The target is a class I SAM-dependent methyltransferase, or possibly one domain of it. The site is a helical surface where hydrophobic side chains sit beside polar and charged ones.

Target sequence: MSQSQKNSAAPNEKLSFLESLARDVALVLKSLGGSAHQNVVIDCVAAMKRNRGEPVAPDLRNAVVEAFERYSQWFTRPFGEGSMRWALIAEPG

Starting nanobody: QLQLVESGGGLVQAGGSMRLSCAASRNIRLDVVGWHRQAPGKQRELVAKILLSIPYYADSVKGRFTISRDNTKNTVYLQMNSLKVEDTAVYYCAAESVPTYPTYWGQGTQVTVSS

Predicted complex (target, then binder):
Amino acid sequence: MSQSQKNSAAPNEKLSFLESLARDVALVLKSLGGSAHQNVVIDCVAAMKRNRGEPVAPDLRNAVVEAFERYSQWFTRPFGEGSMRWALIAEPG
Amino acid sequence: QLQLVESGGGLVQAGGSMRLSCAASRNIRLDVVGWHRQAPGKQRELVAKILLSIPYYADSVKGRFTISRDNTKNTVYLQMNSLKVEDTAVYYCAAESVPTYPTYWGQGTQVTVSS
């Protein structure tokens, strides 16, 4: 019963965290004009967290990429696999 | 190198409104740009800042002030409504470049709210 594993990271809690990040990513992408290189998105999300007084975790890059990949109903790679560029195809509700 | 030029300050009656402008010498689309103020005898304090289209406000101005930007003019605005005497200060525009965070400051504009 570790801190993070006390509930074995209940699936809803992990998905809720990732969905919250994906919503921030979507907002950033929309504000950037609908598409951007993932490095620009990562930098803006970090600044957004800083402006809100939230810590910026060392793994933010990986978490943002996971959010992009897991929320394919909102995000796509308009130039295909291997591209670092992402586009917003639907807004979160 | 970034230059910031404030305008729009002056004298206004309590309860009135005023809009400040901050014009930047280059594209500031990815900068965190905002306003700080310094009243006589007090420390400079954050008023509002904006990242992309996402605003952030000090508690003392929420609901009264609105920050916005026009990227086609490289300009950030502070709309100040329901002004109070305690809003009297020199207002400074500041820009913080993401992700390296050097801060650039304007020279300031005086806002005086009379009762």

All the structures and binding effects here were computed, and none was measured. Numbering runs sequentially along each chain rather than following an antibody scheme.

At the start, the binder's CDR2 covered target L27, S31, L32, C44, A47, M48, N51 and R52, while CDR3 reached target D43, A47 and R50. Each candidate made one edit to the best binder so far, which I'll call the reference.

The first candidate was L52->F, at a CDR2 leucine resting against target S31, L32 and C44. Put simply, it was predicted to make the binder stick far less tightly. No reliable bound arrangement emerged, so there were no new contacts to inspect. A rigid aromatic ring may be too bulky for this spot.

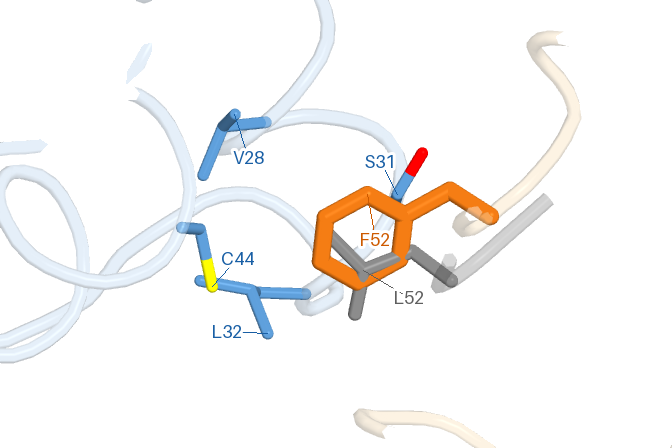
Binder L52->F, with the old side chain in gray, the new one in orange, and target V28, S31, L32 and C44 in blue. Each close-up shows one of several predicted models, with close polar atoms joined by dashes; some don't hold up in repeat predictions, and the text doesn't count them.

L30->Q changed a CDR1 leucine that only grazed target L32, V40 and C44. With this edit made, binding was expected to be much poorer. The complex could not be modelled with confidence. Those neighbours are largely nonpolar and would probably offer an amide little in return for shedding its water.

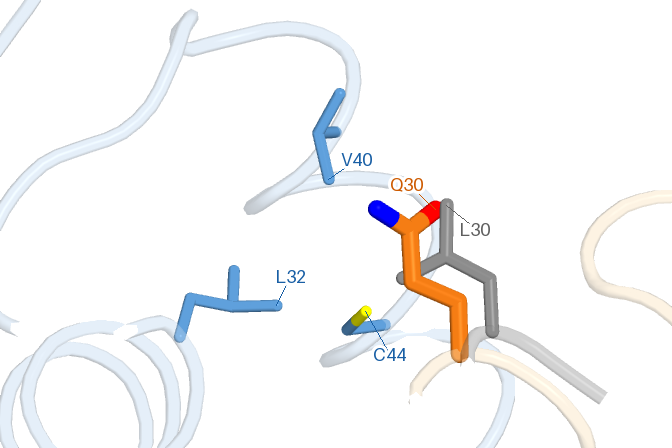
Binder L30->Q beside target L32, V40 and C44.

L51->V shortened the CDR2 leucine lying against target A47 and M48. Relative to the reference, predicted binding deteriorated sharply, and the binder's placement became uncertain. Valine is still hydrophobic, but it branches closer to the backbone and may not reach the same surface.

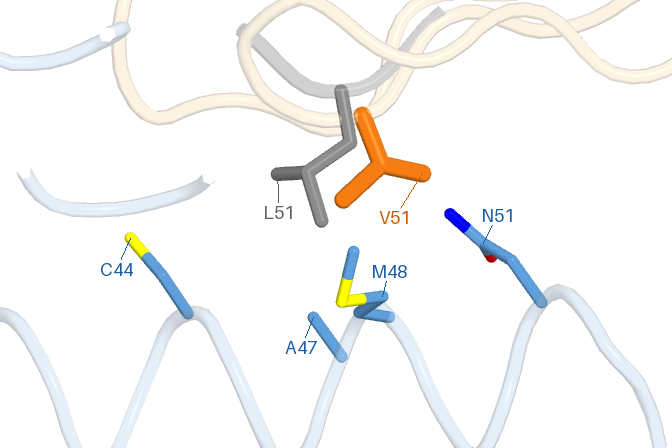
Binder L51->V laid onto the earlier design's pose, with target C44, A47, M48 and N51.

Y56->I replaced the CDR2 tyrosine that leaned on target N51 and R52. When it went into the binder, computed affinity fell a long way, with no dependable pose. A flat ring can lie along amide and guanidinium groups, which a branched aliphatic chain probably does poorly.

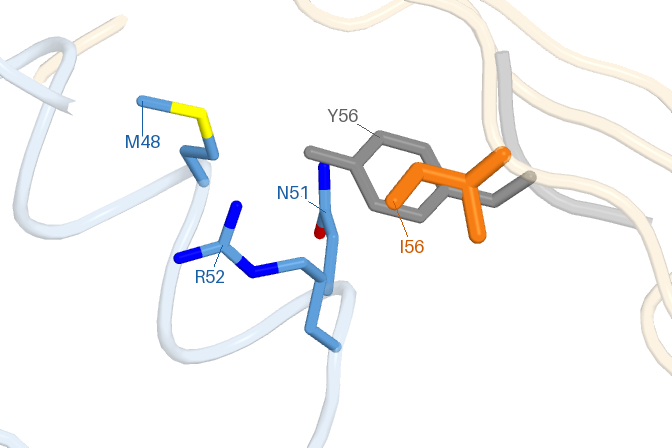
Binder Y56->I near target M48, N51 and R52.

L51->G removed the side chain contacting target A47 and M48 altogether. Basically, it pushed predicted binding far downward. No convincing complex was found. Glycine gives up the hydrophobic contact and makes the backbone more flexible, and either could have contributed.

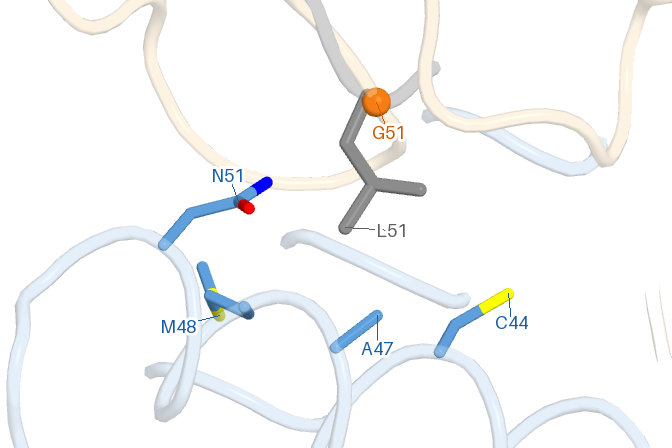
Binder L51->G overlaid on the earlier design's pose, with target C44, A47, M48 and N51.

Y101->R changed a CDR3 tyrosine that lay against target R50. The predicted effect on affinity was beneficial, and this candidate became the reference. The arginine made no consistent contact with the target, so the contacts don't explain the gain. It may simply have suited a solvent-facing position better.

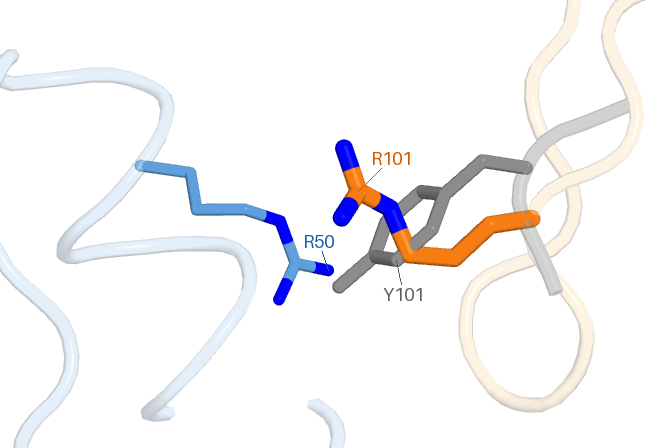
Binder Y101->R with target R50.

With R101 carried forward, Y56->E put an acid in place of the CDR2 ring beside target N51 and R52. In plain terms, the binder was predicted to stick less tightly. Glutamate still contacted both residues, but no salt bridge to target R52 appeared. Opposite charge alone apparently could not replace the ring's broad surface.

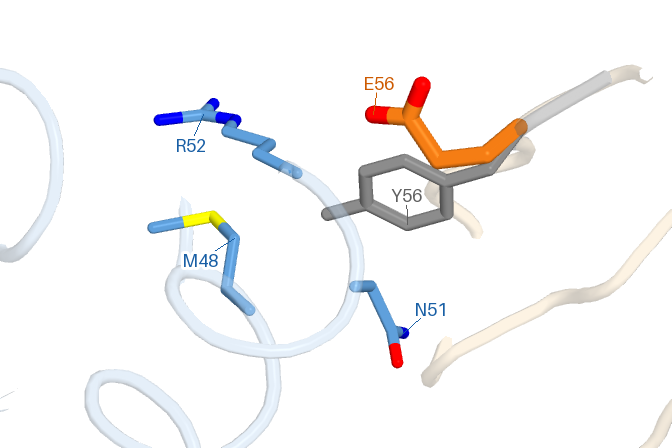
Binder Y56->E near target M48, N51 and R52.

L52->N altered the CDR2 leucine that, in this reference, touched target V28 as well as S31, L32 and C44. With asparagine there, binding was expected to be far poorer, and the model settled on no clear pose. The two side chains are fairly close in size, which points to polarity as the likely problem.

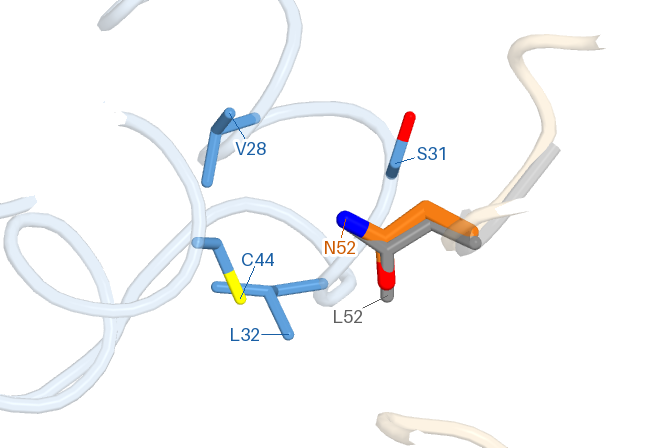
Binder L52->N laid onto the earlier design's pose, with target V28, S31, L32 and C44.

V32->L enlarged a CDR1 valine that made only glancing contact with target A47 and N51. Against the reference, modelled binding deteriorated greatly. There was no trustworthy complex to examine, but the longer chain may have crowded the target or the binder's own loops.

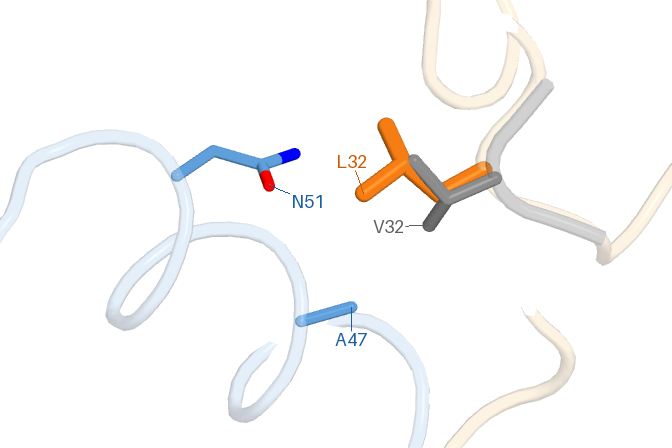
Binder V32->L beside target A47 and N51.

L52->Y placed a phenol ring where leucine had met target V28, S31, L32 and C44. Once it was in the binder, predicted affinity fell steeply and the docking was uncertain. Together with the phenylalanine result, this suggests there is too little room for a ring.

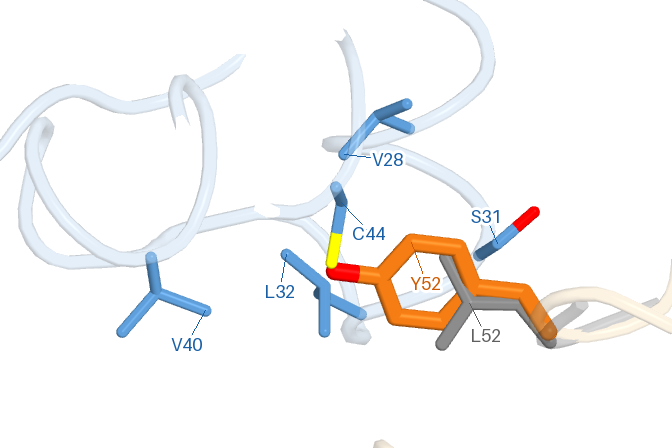
Binder L52->Y overlaid on the earlier design's pose, with target V28, S31, L32, V40 and C44.

L52->D swapped that same leucine, against target V28, S31, L32 and C44, for a short acid. This drove computed binding far downward, again without a reliable pose. Burying a carboxylate among mostly nonpolar groups is costly, and that would fit with what asparagine did.

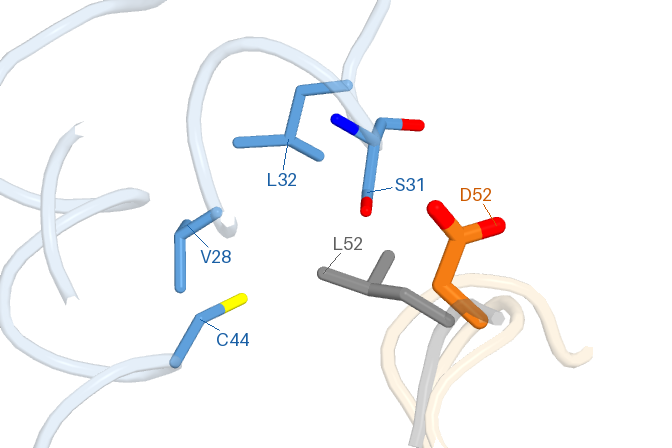
Binder L52->D placed on the earlier design's pose, with target V28, S31, L32 and C44.

L52->I exchanged the leucine contacting target V28, S31, L32 and C44 for its isomer. The effect on modelled affinity was favorable, so I52 joined R101 in the reference. Isoleucine kept the contacts with target S31, L32 and C44 but not V28, and binder I54 gained one with target S31. It preserved the size and nonpolar character that the other replacements had altered, and its different branching may have seated the loop better.

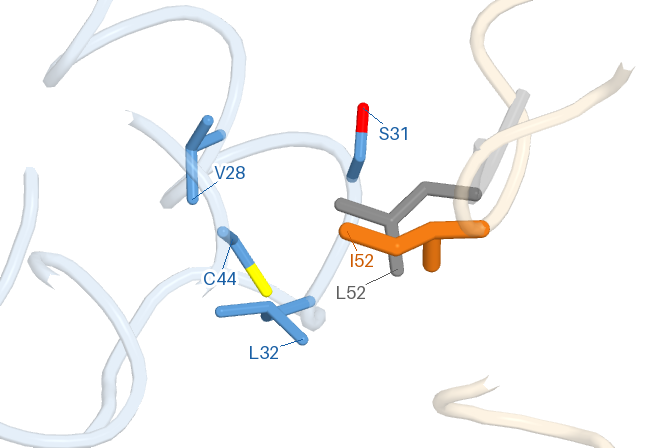
Binder L52->I among target V28, S31, L32 and C44.

Y56->I came up again on this updated reference, removing the ring from target N51 and R52. Simply put, the binder was predicted to hold on much less tightly. As before, it could not be placed with confidence, so the edits carried forward had apparently not eased the need for tyrosine.

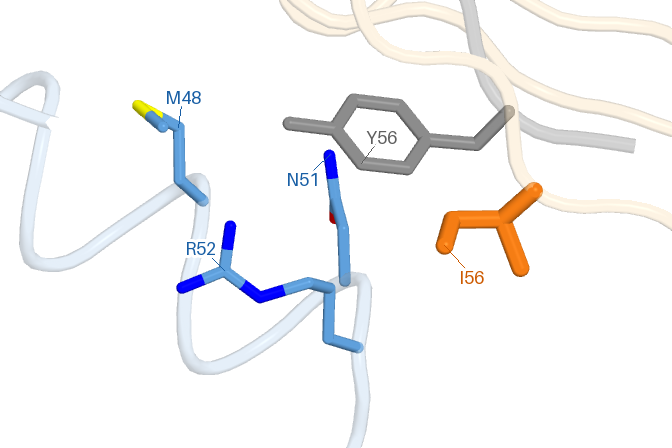
Binder Y56->I with target M48, N51 and R52.

Y56->D replaced the same tyrosine, alongside target N51 and R52, with aspartate. With that change, predicted binding was far poorer. Aspartate only brushed the two residues, whereas the longer glutamate had maintained contact and suffered less on an earlier reference. Reach and contact area therefore seem to matter more here than charge.

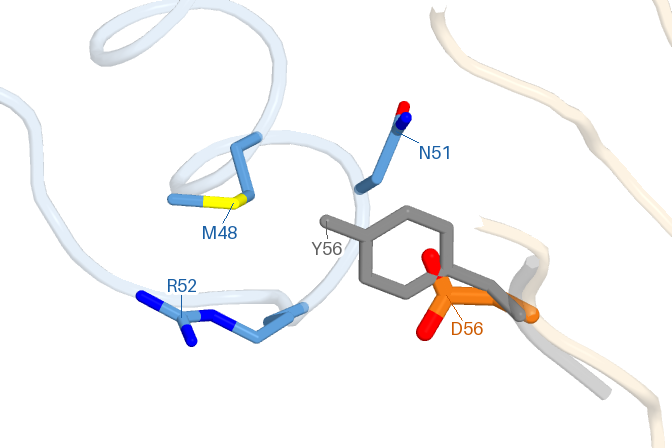
Binder Y56->D near target M48, N51 and R52.

K49->Y changed a CDR2 lysine that both lay against target N51 and hydrogen-bonded to it. Compared with the reference, computed binding deteriorated severely, leaving no credible pose. A stiff ring probably cannot position a hydrogen-bond donor where the flexible lysine did, and its bulk may also interfere.

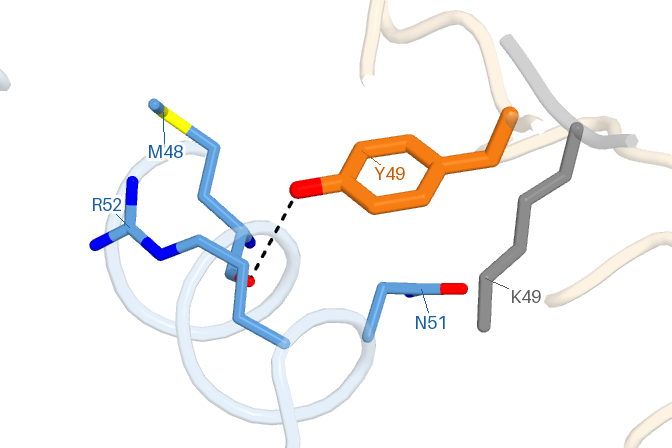
Binder K49->Y beside target M48, N51 and R52.

P102->Q edited a CDR3 proline that had no persistent contact with the target. When glutamine went in, predicted affinity rose greatly, and the reference now carried I52, R101 and Q102. Glutamine made no lasting target contact either, but other residues shifted. Binder L51 picked up target C44, binder P99 lost target D43, and binder R101 came to rest against target R50 despite their like charges. My inference is that releasing proline's backbone constraint let CDR3 rearrange and the binder sit better.

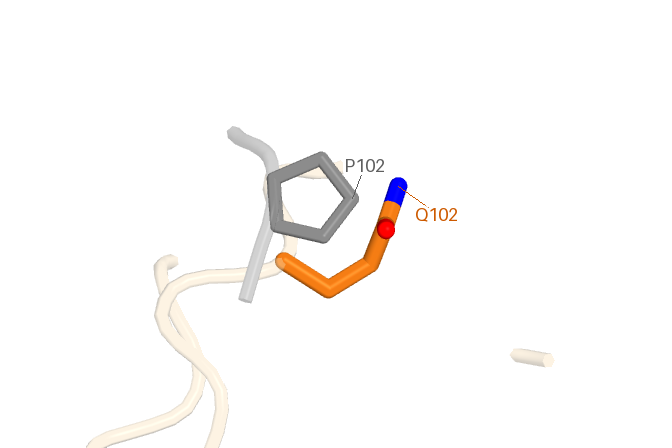
Binder P102->Q, with no target residue close enough to be drawn.

L51->W put tryptophan in place of the CDR2 leucine now nestled against target C44, A47 and M48. Essentially, it sent modelled binding far downward, and no well-defined complex resulted. Since smaller residues had also fared badly, this looks like a closely fitted space that an indole overfills.

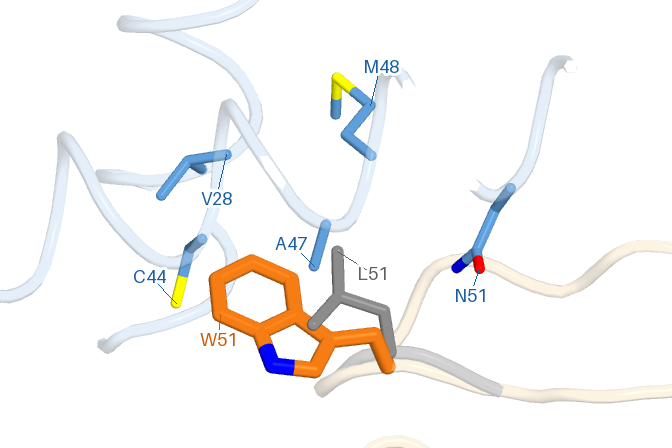
Binder L51->W laid onto the earlier design's pose, with target V28, C44, A47, M48 and N51.

E96->W replaced a CDR3 glutamate that had formed a salt bridge with target R50 at the start but only skimmed it in the current reference. The expected effect on affinity was strongly detrimental. Tryptophan did settle against target R50, but binder R101 lost its hold on that residue and binder L51 lost target C44. The ring may have displaced its neighbours, and the edit also removed a negative charge that could have offset the two nearby arginines.

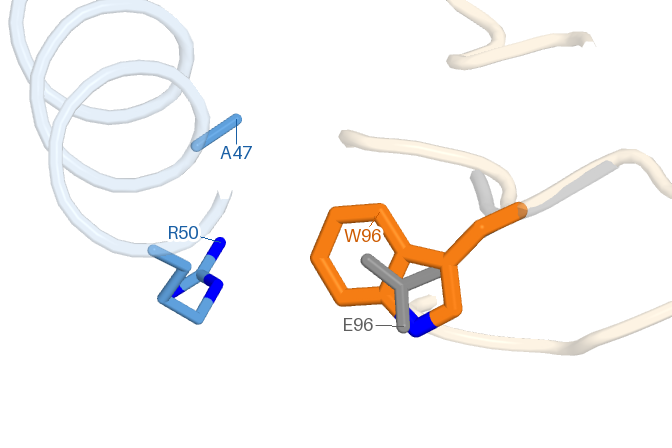
Binder E96->W near target A47 and R50.

L51->I moved the branch point of the leucine contacting target C44, A47 and M48. Put simply, it was predicted to make the binder stick far less tightly, with no secure placement on the target. Size and hydrophobicity were essentially unchanged, so shape is the likely cause. The same swap had helped at binder position 52, which shows how differently adjacent positions can respond.

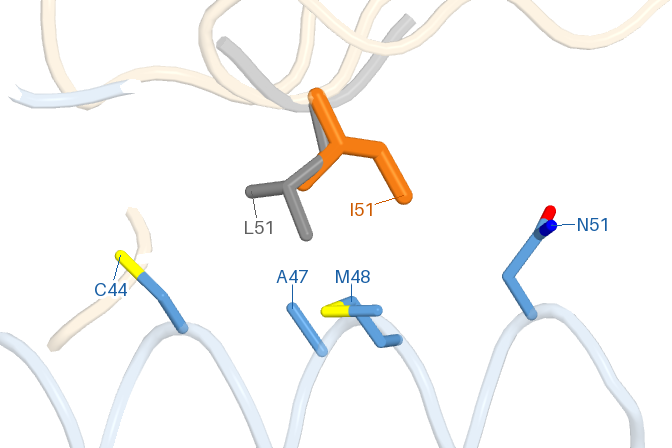
Binder L51->I among target C44, A47, M48 and N51.

The best design overall was L52->I + Y101->R + P102->Q. It was predicted to bind far better than the start, and its interface was modelled with confidence.

Final sequence: QLQLVESGGGLVQAGGSMRLSCAASRNIRLDVVGWHRQAPGKQRELVAKILISIPYYADSVKGRFTISRDNTKNTVYLQMNSLKVEDTAVYYCAAESVPTRQTYWGQGTQVTVSS

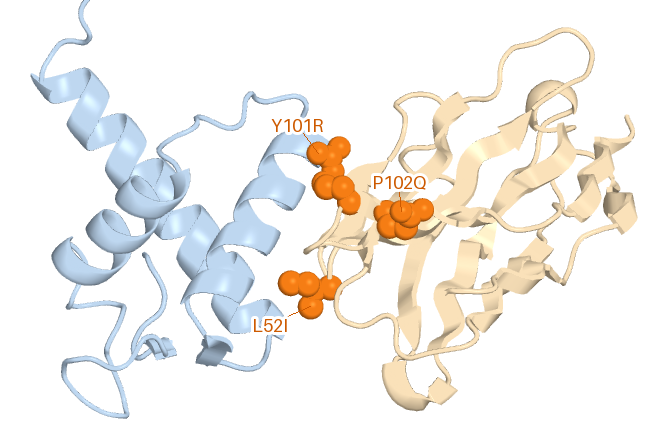
The whole final complex, with the target in pale blue, the binder in pale orange, and the side chains that differ from the start as orange spheres.

For this target, the predictions favor an interface carried by CDR2, with medium-sized aliphatic side chains fitted closely to the helices. Binder position 51 preferred leucine against target C44, A47 and M48, over smaller, larger and differently branched alternatives. Position 52 preferred isoleucine, then leucine, against target S31, L32 and C44. Aromatic rings, asparagine and aspartate are the things to avoid there.

At the polar end of the site, the predictions favor binder K49 hydrogen-bonding to target N51, and binder Y56 lying along target N51 and R52. Neither an acid nor isoleucine stood in for that tyrosine. In the final model, binder S53 also hydrogen-bonded to target S31, binder I54 met target L27, and binder V98 met target D43 and C44, although those three positions were never varied.

In CDR1, the modelled preference was for nonpolar L30, which ended up against target V40, and compact V32, so a light contact should not be read as freedom to edit. In CDR3, the predictions favor keeping E96 rather than a bulky tryptophan near target R50, with arginine over tyrosine at 101 and glutamine over proline at 102, the latter probably acting through the shape of the loop.